Mutating an antibody Fv against a bacterial SirA-like protein

The target, a SirA-like protein: MNSRSEPNAKFDGGETGCGELLLDLLLFMRQQPADAVVEVRALDAGAPLEIPAWCRLTKHELISMDHPLYIIKKPDQNGNSNE

The starting Fv: VH: EVQLQESGPSLVKPSQTLSLTCSVTGDSISSSSWSWIRKFPGNKLEYMGYITFFGVTNYHPSLKSRISITRDTSKNQHYLQLSSVTTEDTATYYCANIGLEYWGEGTLVTVSA VL: DIVLTQSPATLSVTPGDSVSLSCRASQSIGKNLHWYQQKSHESPRLLIKYAKTLESGIPSRFSGSGSGTDFTLSINSVETEDFGMYFCQQLGYELVTFGGGTKLEIK

Structure prediction before any mutation:
């Protein structure tokens, strides 16, 4: 078990399929402040491929992946993560 | 129930492009995210690549110069193109959802002069 | 690239025997290892996900163990319907890979 910091917010996608889950996540993350650290729970079997690819596309930093839990960080206002 | 079915030619000549279609039918809401896998003679499985919900693709490094995975979400179909085939591309080709939970029946493609 | 090495390549047993199939990863993959069965002329069937979670509908004689680099699929009291190919698979960061398979055959 990796040590972890407390996230700023949690998003529970539950058993929702990754298409609907990622659309909901996009809307959720738009409401978060820059640099927010969010815990995402995604039970869908595609999540281990979908979430990292979504992070690359949207420039979110994937901090950790331990299905069904994913820790991601929203980029700053200029779209930069500090990666 | 979700059903996946591969379709396309069973015989392709060397140097041609292999083109396969995966059609998704059934009760479930269709997904836009898909995988292609092939099984060689001798029972070796190779994961070929995927396309994600938002259209990000990733391909096996050995196929990267020859492979294209695309989709038409309005038809619930996704497609595999593999160019410049040789006899080493003879395999049973499967489509599957990106999470590899549901697989098509597979279609044997023979590459032969 | 993560390489999954399965052993033995072939395992010959009599129904009723208990067996273990090995899968070793070239680097640590945590618990991200899945097991599939494929019988002749069928598509692969998911047996075990995340090293040890039995998929719904799979008989309890199947079990999985291990983490990191060494993983085992166990079949307690092999039945005649269990003969076929077994593959391990990792669904890791960026890439999916399969092991070379173990053929379980009747002795």
């Amino acid at each position: 078990m990796n040590s972890r910091s407390e996230p700023n917010a949690k998003f529970d996608g539950g058993e929702t399929g990754c298409g609907e889950l990622l659309l909901d996540l996009l809307l959720f993350m738009r409401q978060q402040p820059a640099d927010a650290v969010v815990e995402v729970r995604a039970l869908d079997a595609g999540a281990p491929l979908e979430i990292p690819a979504w992070c690359r596309l949207t420039k979110h930093e994937l901090i950790s992946m331990d299905h069904p839990l994913y820790i991601i960080k929203k980029p700053d206002q200029n779209g930069n993560s500090n990666e | 129930e979700v059903q996946l079915q591969e379709s396309g030619p069973s015989l392709v000549k060397p140097s041609q492009t292999l083109s396969l279609t995966c059609s998704v039918t059934g009760d479930s809401i269709s997904s836009s995210s898909w995988s292609w896998i092939r099984k060689f003679p001798g029972n070796k499985l190779e994961y070929m690549g995927y396309i994600t919900f938002f259209g990000v693709t990733n391909y096996h490094p050995s196929l990267k110069s020859r492979i294209s995975i695309t989709r038409d979400t309005s038809k619930n179909q996704h497609y595999l193109q593999l160019s410049s085939v040789t006899t080493e591309d003879t395999a049973t080709y499967y489509c599957a959802n990106i999470g590899l939970e549901y697989w098509g029946e597979g279609t044997l493609v023979t590459v032969s002069a | 690239d993560i390489v999954l090495t399965q052993s033995p390549a072939t395992l010959s047993v009599t129904p009723g025997d208990s067996v273990s199939l090995s899968c070793r990863a070239s680097q640590s993959i945590g618990k991200n290892l899945h097991w599939y069965q494929q019988k002749s002329h069928e598509s692969p069937r998911l047996l075990i996900k995340y090293a040890k979670t039995l998929e719904s509908g799979i008989p309890s004689r199947f079990s999985g163990s291990g983490s990191g680099t060494d993983f085992t699929l166990s079949i307690n009291s092999v039945e005649t319907e269990d003969f076929g190919m077994y593959f391990c698979q990792q669904l890791g960061y960026e890439l999916v890979t399969f092991g070379g398979g173990t053929k379980l055959e009747i002795k």

All structures and binding outcomes here come from computation, not experiment. H: and L: mark the binder's heavy and light chains, and unprefixed residues belong to the target. Numbering runs sequentially along each chain.

The site is largely helical. Glu50 takes hydrogen bonds from H:Ser33 and the backbone of H:Phe53, while Leu49 meets H:Tyr50, H:Ile98 and L:Leu91. CDR-H2 covers a nonpolar patch that includes Leu23, Trp54 and Leu57, and the light chain reaches Met65, Asp66 and His67. Each mutant is built from and compared with the best design so far, the incumbent, and only a predicted improvement is carried forward.

1. H:Tyr50Trp enlarges a CDR-H2 ring that rests on Leu49. For binding to the target, the mutation is predicted to be very harmful. Tryptophan still meets Leu49, so the contacts do not explain the loss; perhaps the larger ring fits poorly.

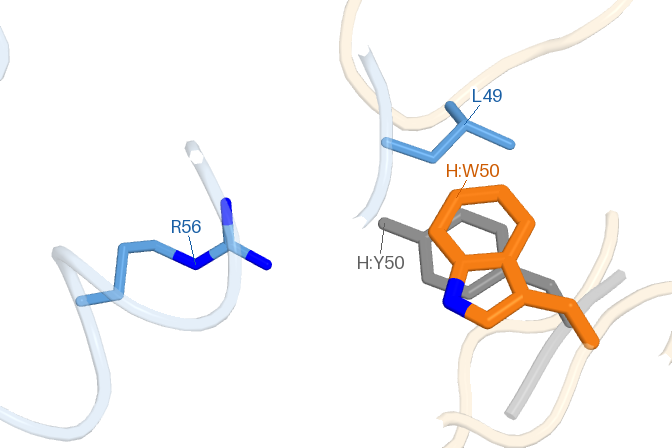
H:Tyr50Trp beside Leu49 and Arg56, with the old side chain gray, the new one orange and target residues blue. Dashes in these pictures mark polar contacts in a single prediction; the description keeps to bonds found in a majority of the models.

2. In H:Ile98Val + L:Gly92Arg + L:Tyr93Gly + L:Glu94Lys, the original isoleucine lies against Leu49 and Glu50, and the tyrosine against Pro52 and Met65. The other two positions only graze the target. The predicted consequence is greatly weakened binding. No reliable pose emerges. Stripping nonpolar surface while adding positive charge may be responsible, but no single mutation can be blamed.

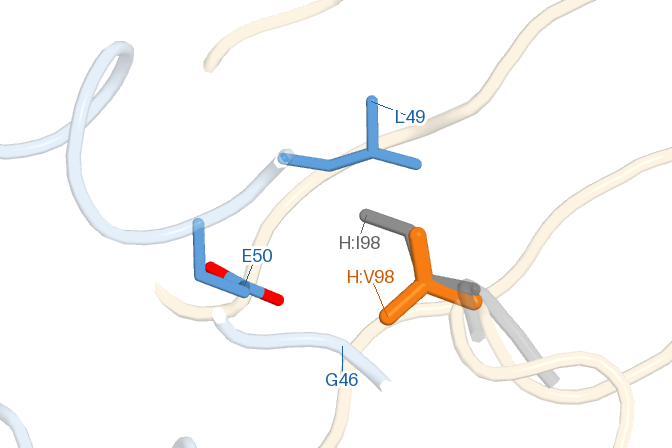
H:Ile98Val with Gly46, Leu49 and Glu50.

3. H:Ile29Val + L:Lys52Ser + L:Leu91Asn + L:Tyr93Asn changes two residues without steady contacts, the leucine on Pro48 and Leu49, and the tyrosine on Pro52 and Met65. In the model, this leaves the binder about as sticky as before. L:Asn91 keeps Pro48, L:Asn93 makes little contact, and the H:Phe53 backbone bond disappears. New packing of L:Glu94 on Pro52 and L:Val96 on Leu49 may compensate.

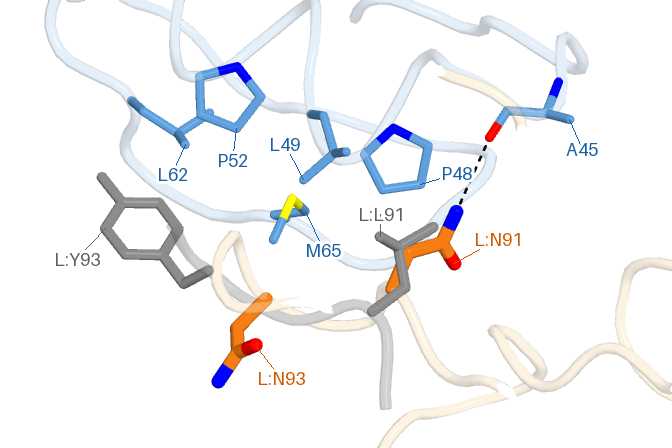
L:Leu91Asn + L:Tyr93Asn with Pro48, Leu49, Pro52 and Met65.

4. L:Gly30Asn + L:Tyr50Met replaces a CDR-L1 glycine lacking a steady partner and a CDR-L2 ring lying on His67. Predicted binding strength is higher than the incumbent's, so both mutations are kept. L:Asn30 hydrogen-bonds to Asp66, and the flexible methionine maintains the His67 contact. An amide suits a carboxylate partner and plausibly helps, though neither mutation is tested alone.

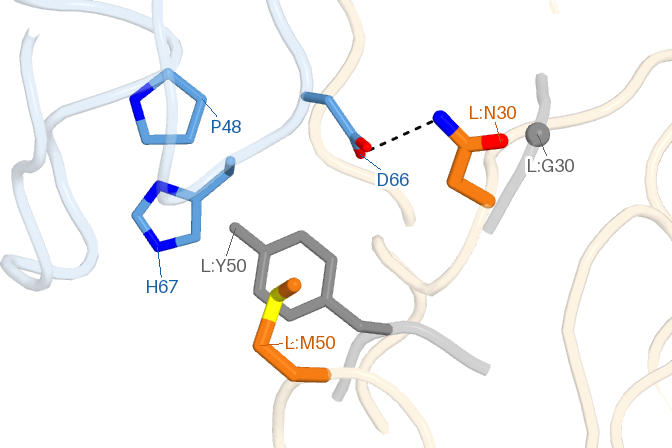
L:Gly30Asn + L:Tyr50Met with Pro48, Asp66 and His67.

5. H:Thr52Asp + H:Phe53Arg + H:Gly99Arg + L:Val96Ile alters a threonine on Glu50, a ring on Gly19 and Leu23, a glycine brushing Ala45 and Gly46, and a valine on Leu49. Against the incumbent, this mutant is computed to be far worse. Its pose is uncertain. Possible causes include an acid repelling Glu50 and an arginine crowding the glycine's space.

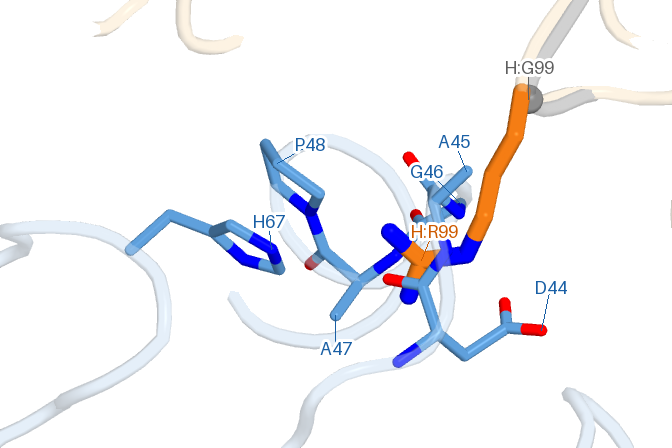
H:Gly99Arg, overlaid on the incumbent's pose, with Asp44, Ala45 and Gly46.

6. H:Phe53Tyr + H:Glu101Leu + L:Asn30Lys + L:Leu91Trp changes that same ring, a glutamate on Ala45 near Asp44, the partner of Asp66, and a leucine on Pro48. For binding, the set is predicted to be harmful. H:Tyr53 retains only Gly19, H:Leu101 has no steady contact, and L:Lys30 loses the hydrogen bond. These losses seem to outweigh the added reach of L:Trp91 to Met65 and His67.

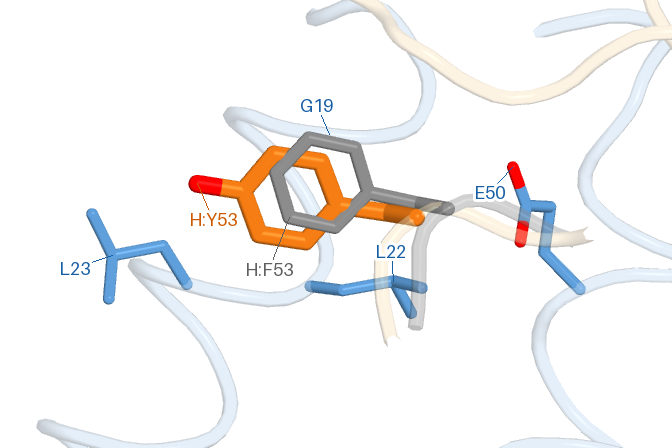
H:Phe53Tyr with Gly19, Leu22, Leu23 and Glu50.

7. H:Ser33Arg + H:Phe54His + H:Gly99Leu + L:Gly92Gln replaces the serine bonded to Glu50, a ring nestled against Leu22, Leu23, Trp54 and Leu57, and two glycines that skim the target. The expected consequence is much weaker binding. The model finds no dependable pose. Polar histidine probably suits the greasy patch poorly, and the other mutations may overfill tight spaces.

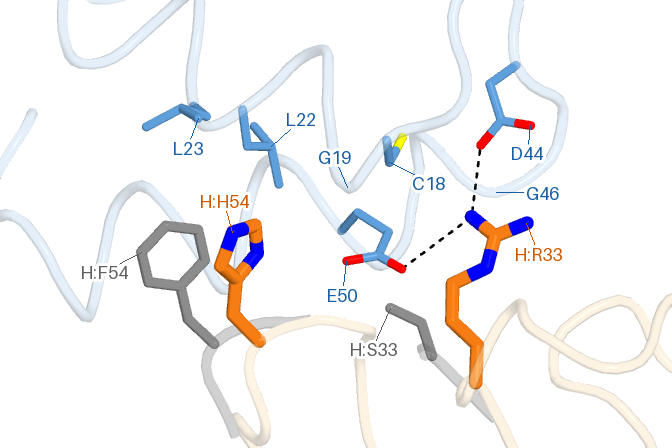
H:Ser33Arg + H:Phe54His with Leu22, Leu23 and Glu50.

8. L:Leu95Pro changes a CDR-L3 residue in marginal contact with Leu49. It renders the modelled binder stickier and joins the incumbent. Proline itself has no steady target contact, but neighboring L:Glu94 now lies against Leu49. The benefit may be indirect, with proline's restricted backbone favoring a useful loop shape.

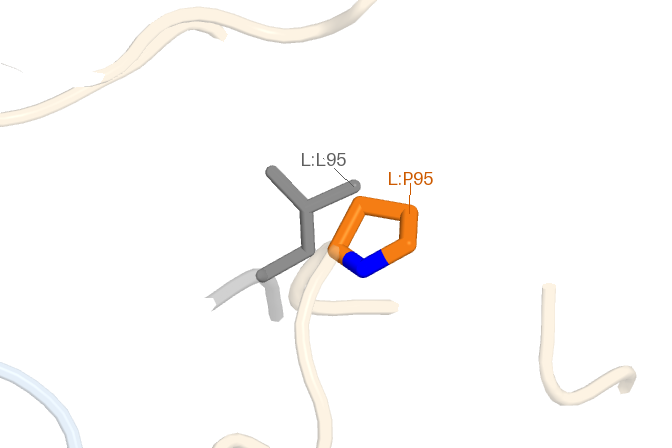
L:Leu95Pro, with no target residue near enough to draw.

9. H:Ser33Thr adds a methyl group to the CDR-H1 partner of Glu50. Computed binding strength is lower than the incumbent's. Threonine touches Glu50 without forming the hydrogen bond, which suggests that branching keeps its hydroxyl from lining up with the carboxylate.

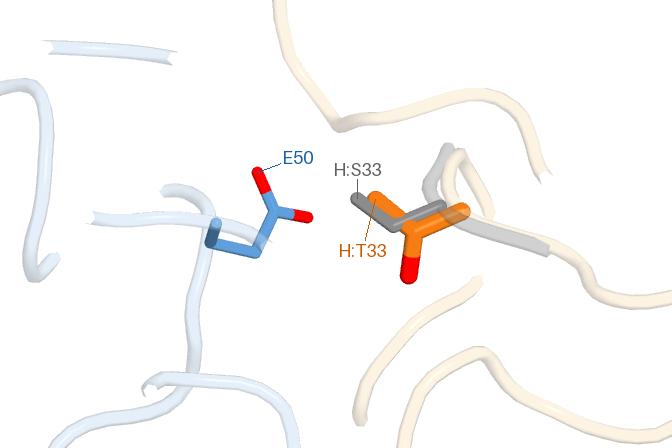
H:Ser33Thr with Glu50.

10. L:Leu91Asp puts an acid in place of a CDR-L3 leucine that currently rests on Leu49. Against the incumbent, the prediction is roughly equivalent, and the mutation is set aside. Aspartate contacts Pro48 instead, so a large nonpolar side chain appears unnecessary here.

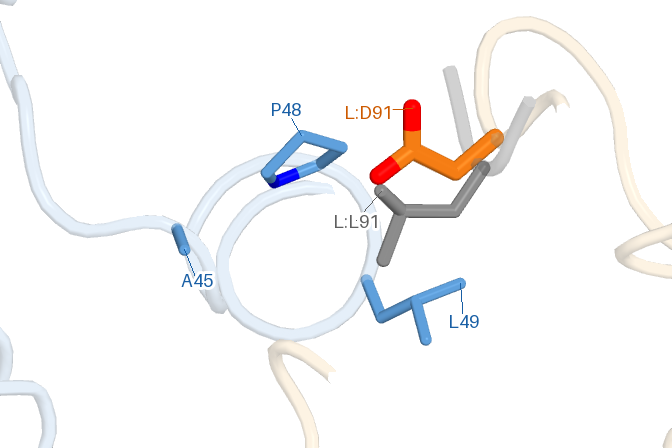
L:Leu91Asp with Ala45, Pro48 and Leu49.

11. H:Phe53Ser removes a ring covering Gly19, Leu22 and Leu23, at a position whose backbone bonds to Glu50. For binding, this is predicted to be of little consequence. Serine only grazes Gly19 and Glu50, H:Thr52 loses Glu50, and H:Phe54 trades Leu23 for Ala53. The contacts do not readily explain this tolerance.

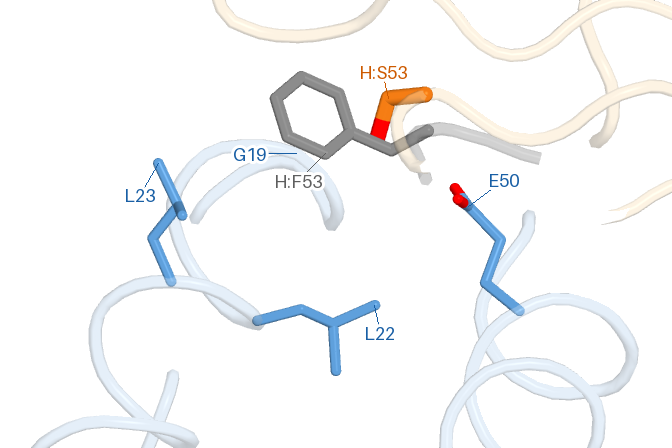
H:Phe53Ser with Gly19, Leu22, Leu23 and Glu50.

12. L:Asn30Ser shortens the side chain bonded to Asp66. The computed consequence is preserved binding. Serine also hydrogen-bonds to Asp66, so either small polar residue seems to serve. Asparagine stays.

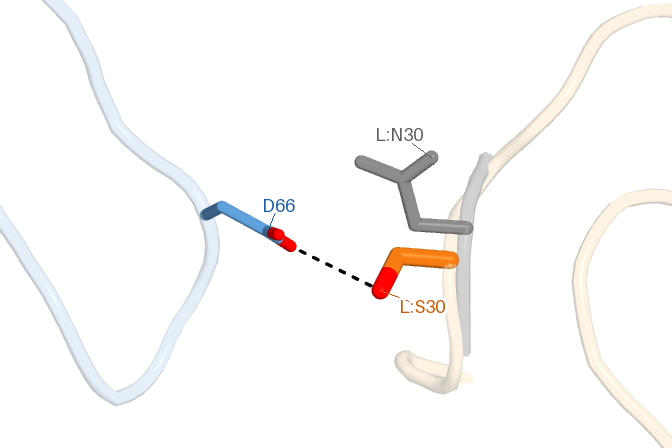
L:Asn30Ser with Asp66.

13. In H:Ser30Thr + H:Asn58Gly + L:Glu55Ala + L:Leu91Asp, the old serine and glutamate lack steady contacts, the asparagine brushes Arg56, and the leucine meets Leu49. Together the mutations are predicted to make the binder stickier, and all are kept. H:Thr30 grazes Cys18, L:Asp91 rests on Pro48, and the other two have no lasting contact. Since L:Leu91Asp alone is neutral, the gain presumably needs at least one companion. Glycine might make room around Arg56, which in this design hydrogen-bonds to H:Tyr50 and forms a salt bridge with L:Glu94.

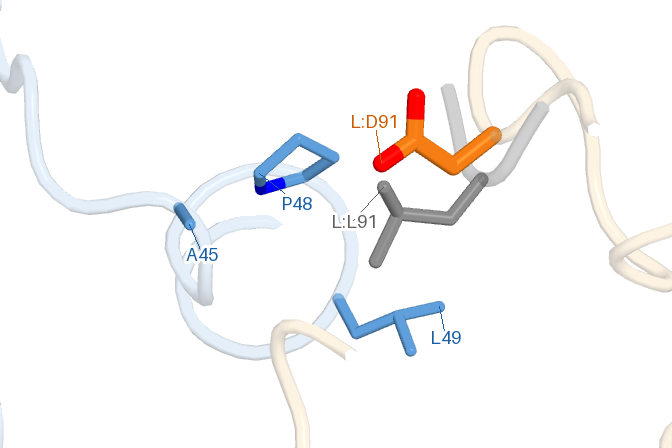
L:Leu91Asp in this combination, with Ala45, Pro48 and Leu49.

14. H:Thr52Leu + H:Phe53Ser + L:Asp91Leu + L:Glu94Asp changes the threonine on Glu50, the ring over Gly19, Leu22 and Leu23, the aspartate on Pro48, and the glutamate engaging Leu49 and Arg56. Predicted binding strength falls far below the incumbent's. The pose shifts: both leucines reach Leu49 and H:Ser53 bonds to Glu50, but Arg56 loses its salt bridge and its bond to H:Tyr50, while H:Val56 leaves Ala53 and Leu57. The exchanges at H:53 and L:91 were each neutral earlier, so suspicion falls on the bulkier H:Leu52 and the shorter L:Asp94.

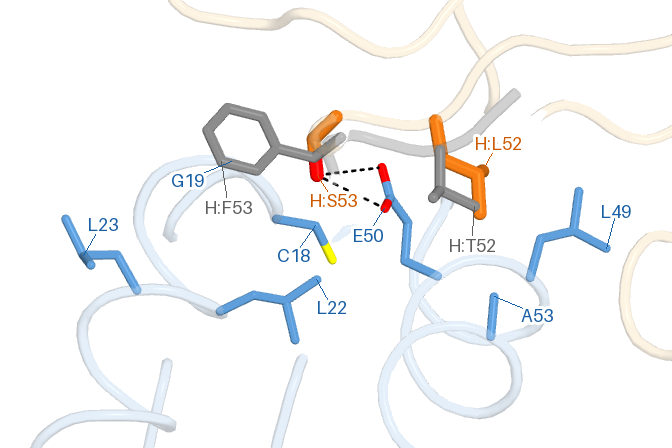
H:Thr52Leu + H:Phe53Ser with Gly19, Leu23, Leu49 and Glu50.

15. L:Thr53Ile makes a CDR-L2 residue without steady target contact more hydrophobic. Against the incumbent, it is modelled as about equivalent and is not kept. Isoleucine finds no partner either, which likely explains the result.

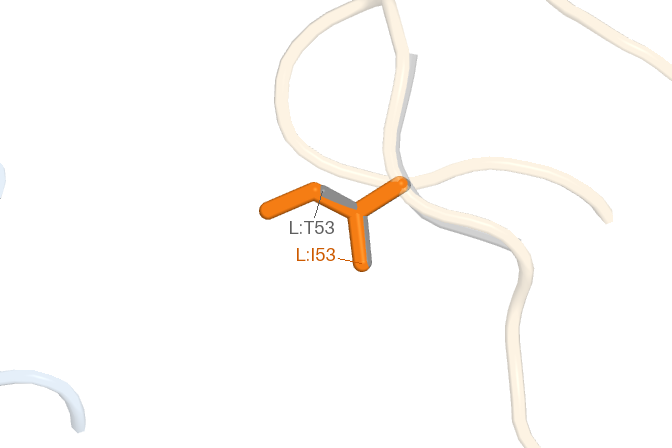
L:Thr53Ile, with no target residue near enough to draw.

The best design is mutant 13, predicted to bind far better than the starting Fv, with a confidently modelled interface. It carries H:Ser30Thr + H:Asn58Gly + L:Gly30Asn + L:Tyr50Met + L:Glu55Ala + L:Leu91Asp + L:Leu95Pro.

Its sequence: VH: EVQLQESGPSLVKPSQTLSLTCSVTGDSITSSSWSWIRKFPGNKLEYMGYITFFGVTGYHPSLKSRISITRDTSKNQHYLQLSSVTTEDTATYYCANIGLEYWGEGTLVTVSA VL: DIVLTQSPATLSVTPGDSVSLSCRASQSINKNLHWYQQKSHESPRLLIKMAKTLASGIPSRFSGSGSGTDFTLSINSVETEDFGMYFCQQDGYEPVTFGGGTKLEIK

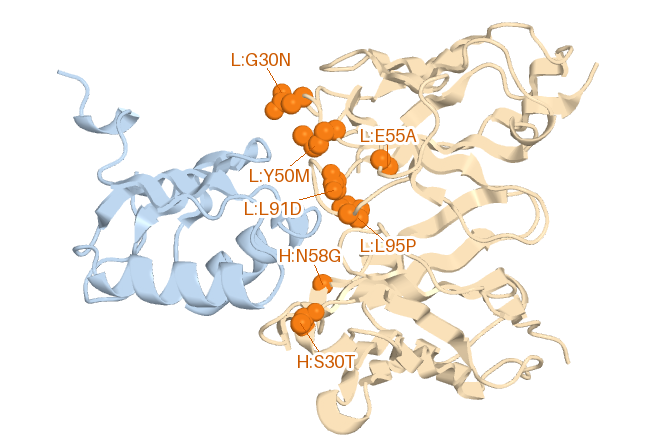
The whole final complex, with the target pale blue, the binder pale orange and side chains that differ from the start as orange spheres.

Against this target, the predictions favor nonpolar packing combined with well-placed polar partners. Glu50 is best served by serine at H:33, with H:Thr52 and H:Ile98 alongside. Aromatic H:Phe54 and H:Val56 cover the hydrophobic patch. H:Tyr50, L:Glu94 and L:Val96 surround Leu49, the first two also holding Arg56, and proline is preferred at L:95. Asp66 suits a small hydrogen-bond donor at L:30, and His67 accepts methionine at L:50. H:53, L:53 and L:91 allow some latitude.

The predictions disfavor tryptophan at H:50 and even an extra methyl at H:33. Less certainly, because these mutations come in groups, they argue against replacing H:Thr52, H:Phe54 or L:Glu94, and against large side chains in place of H:Gly99 or L:Gly92.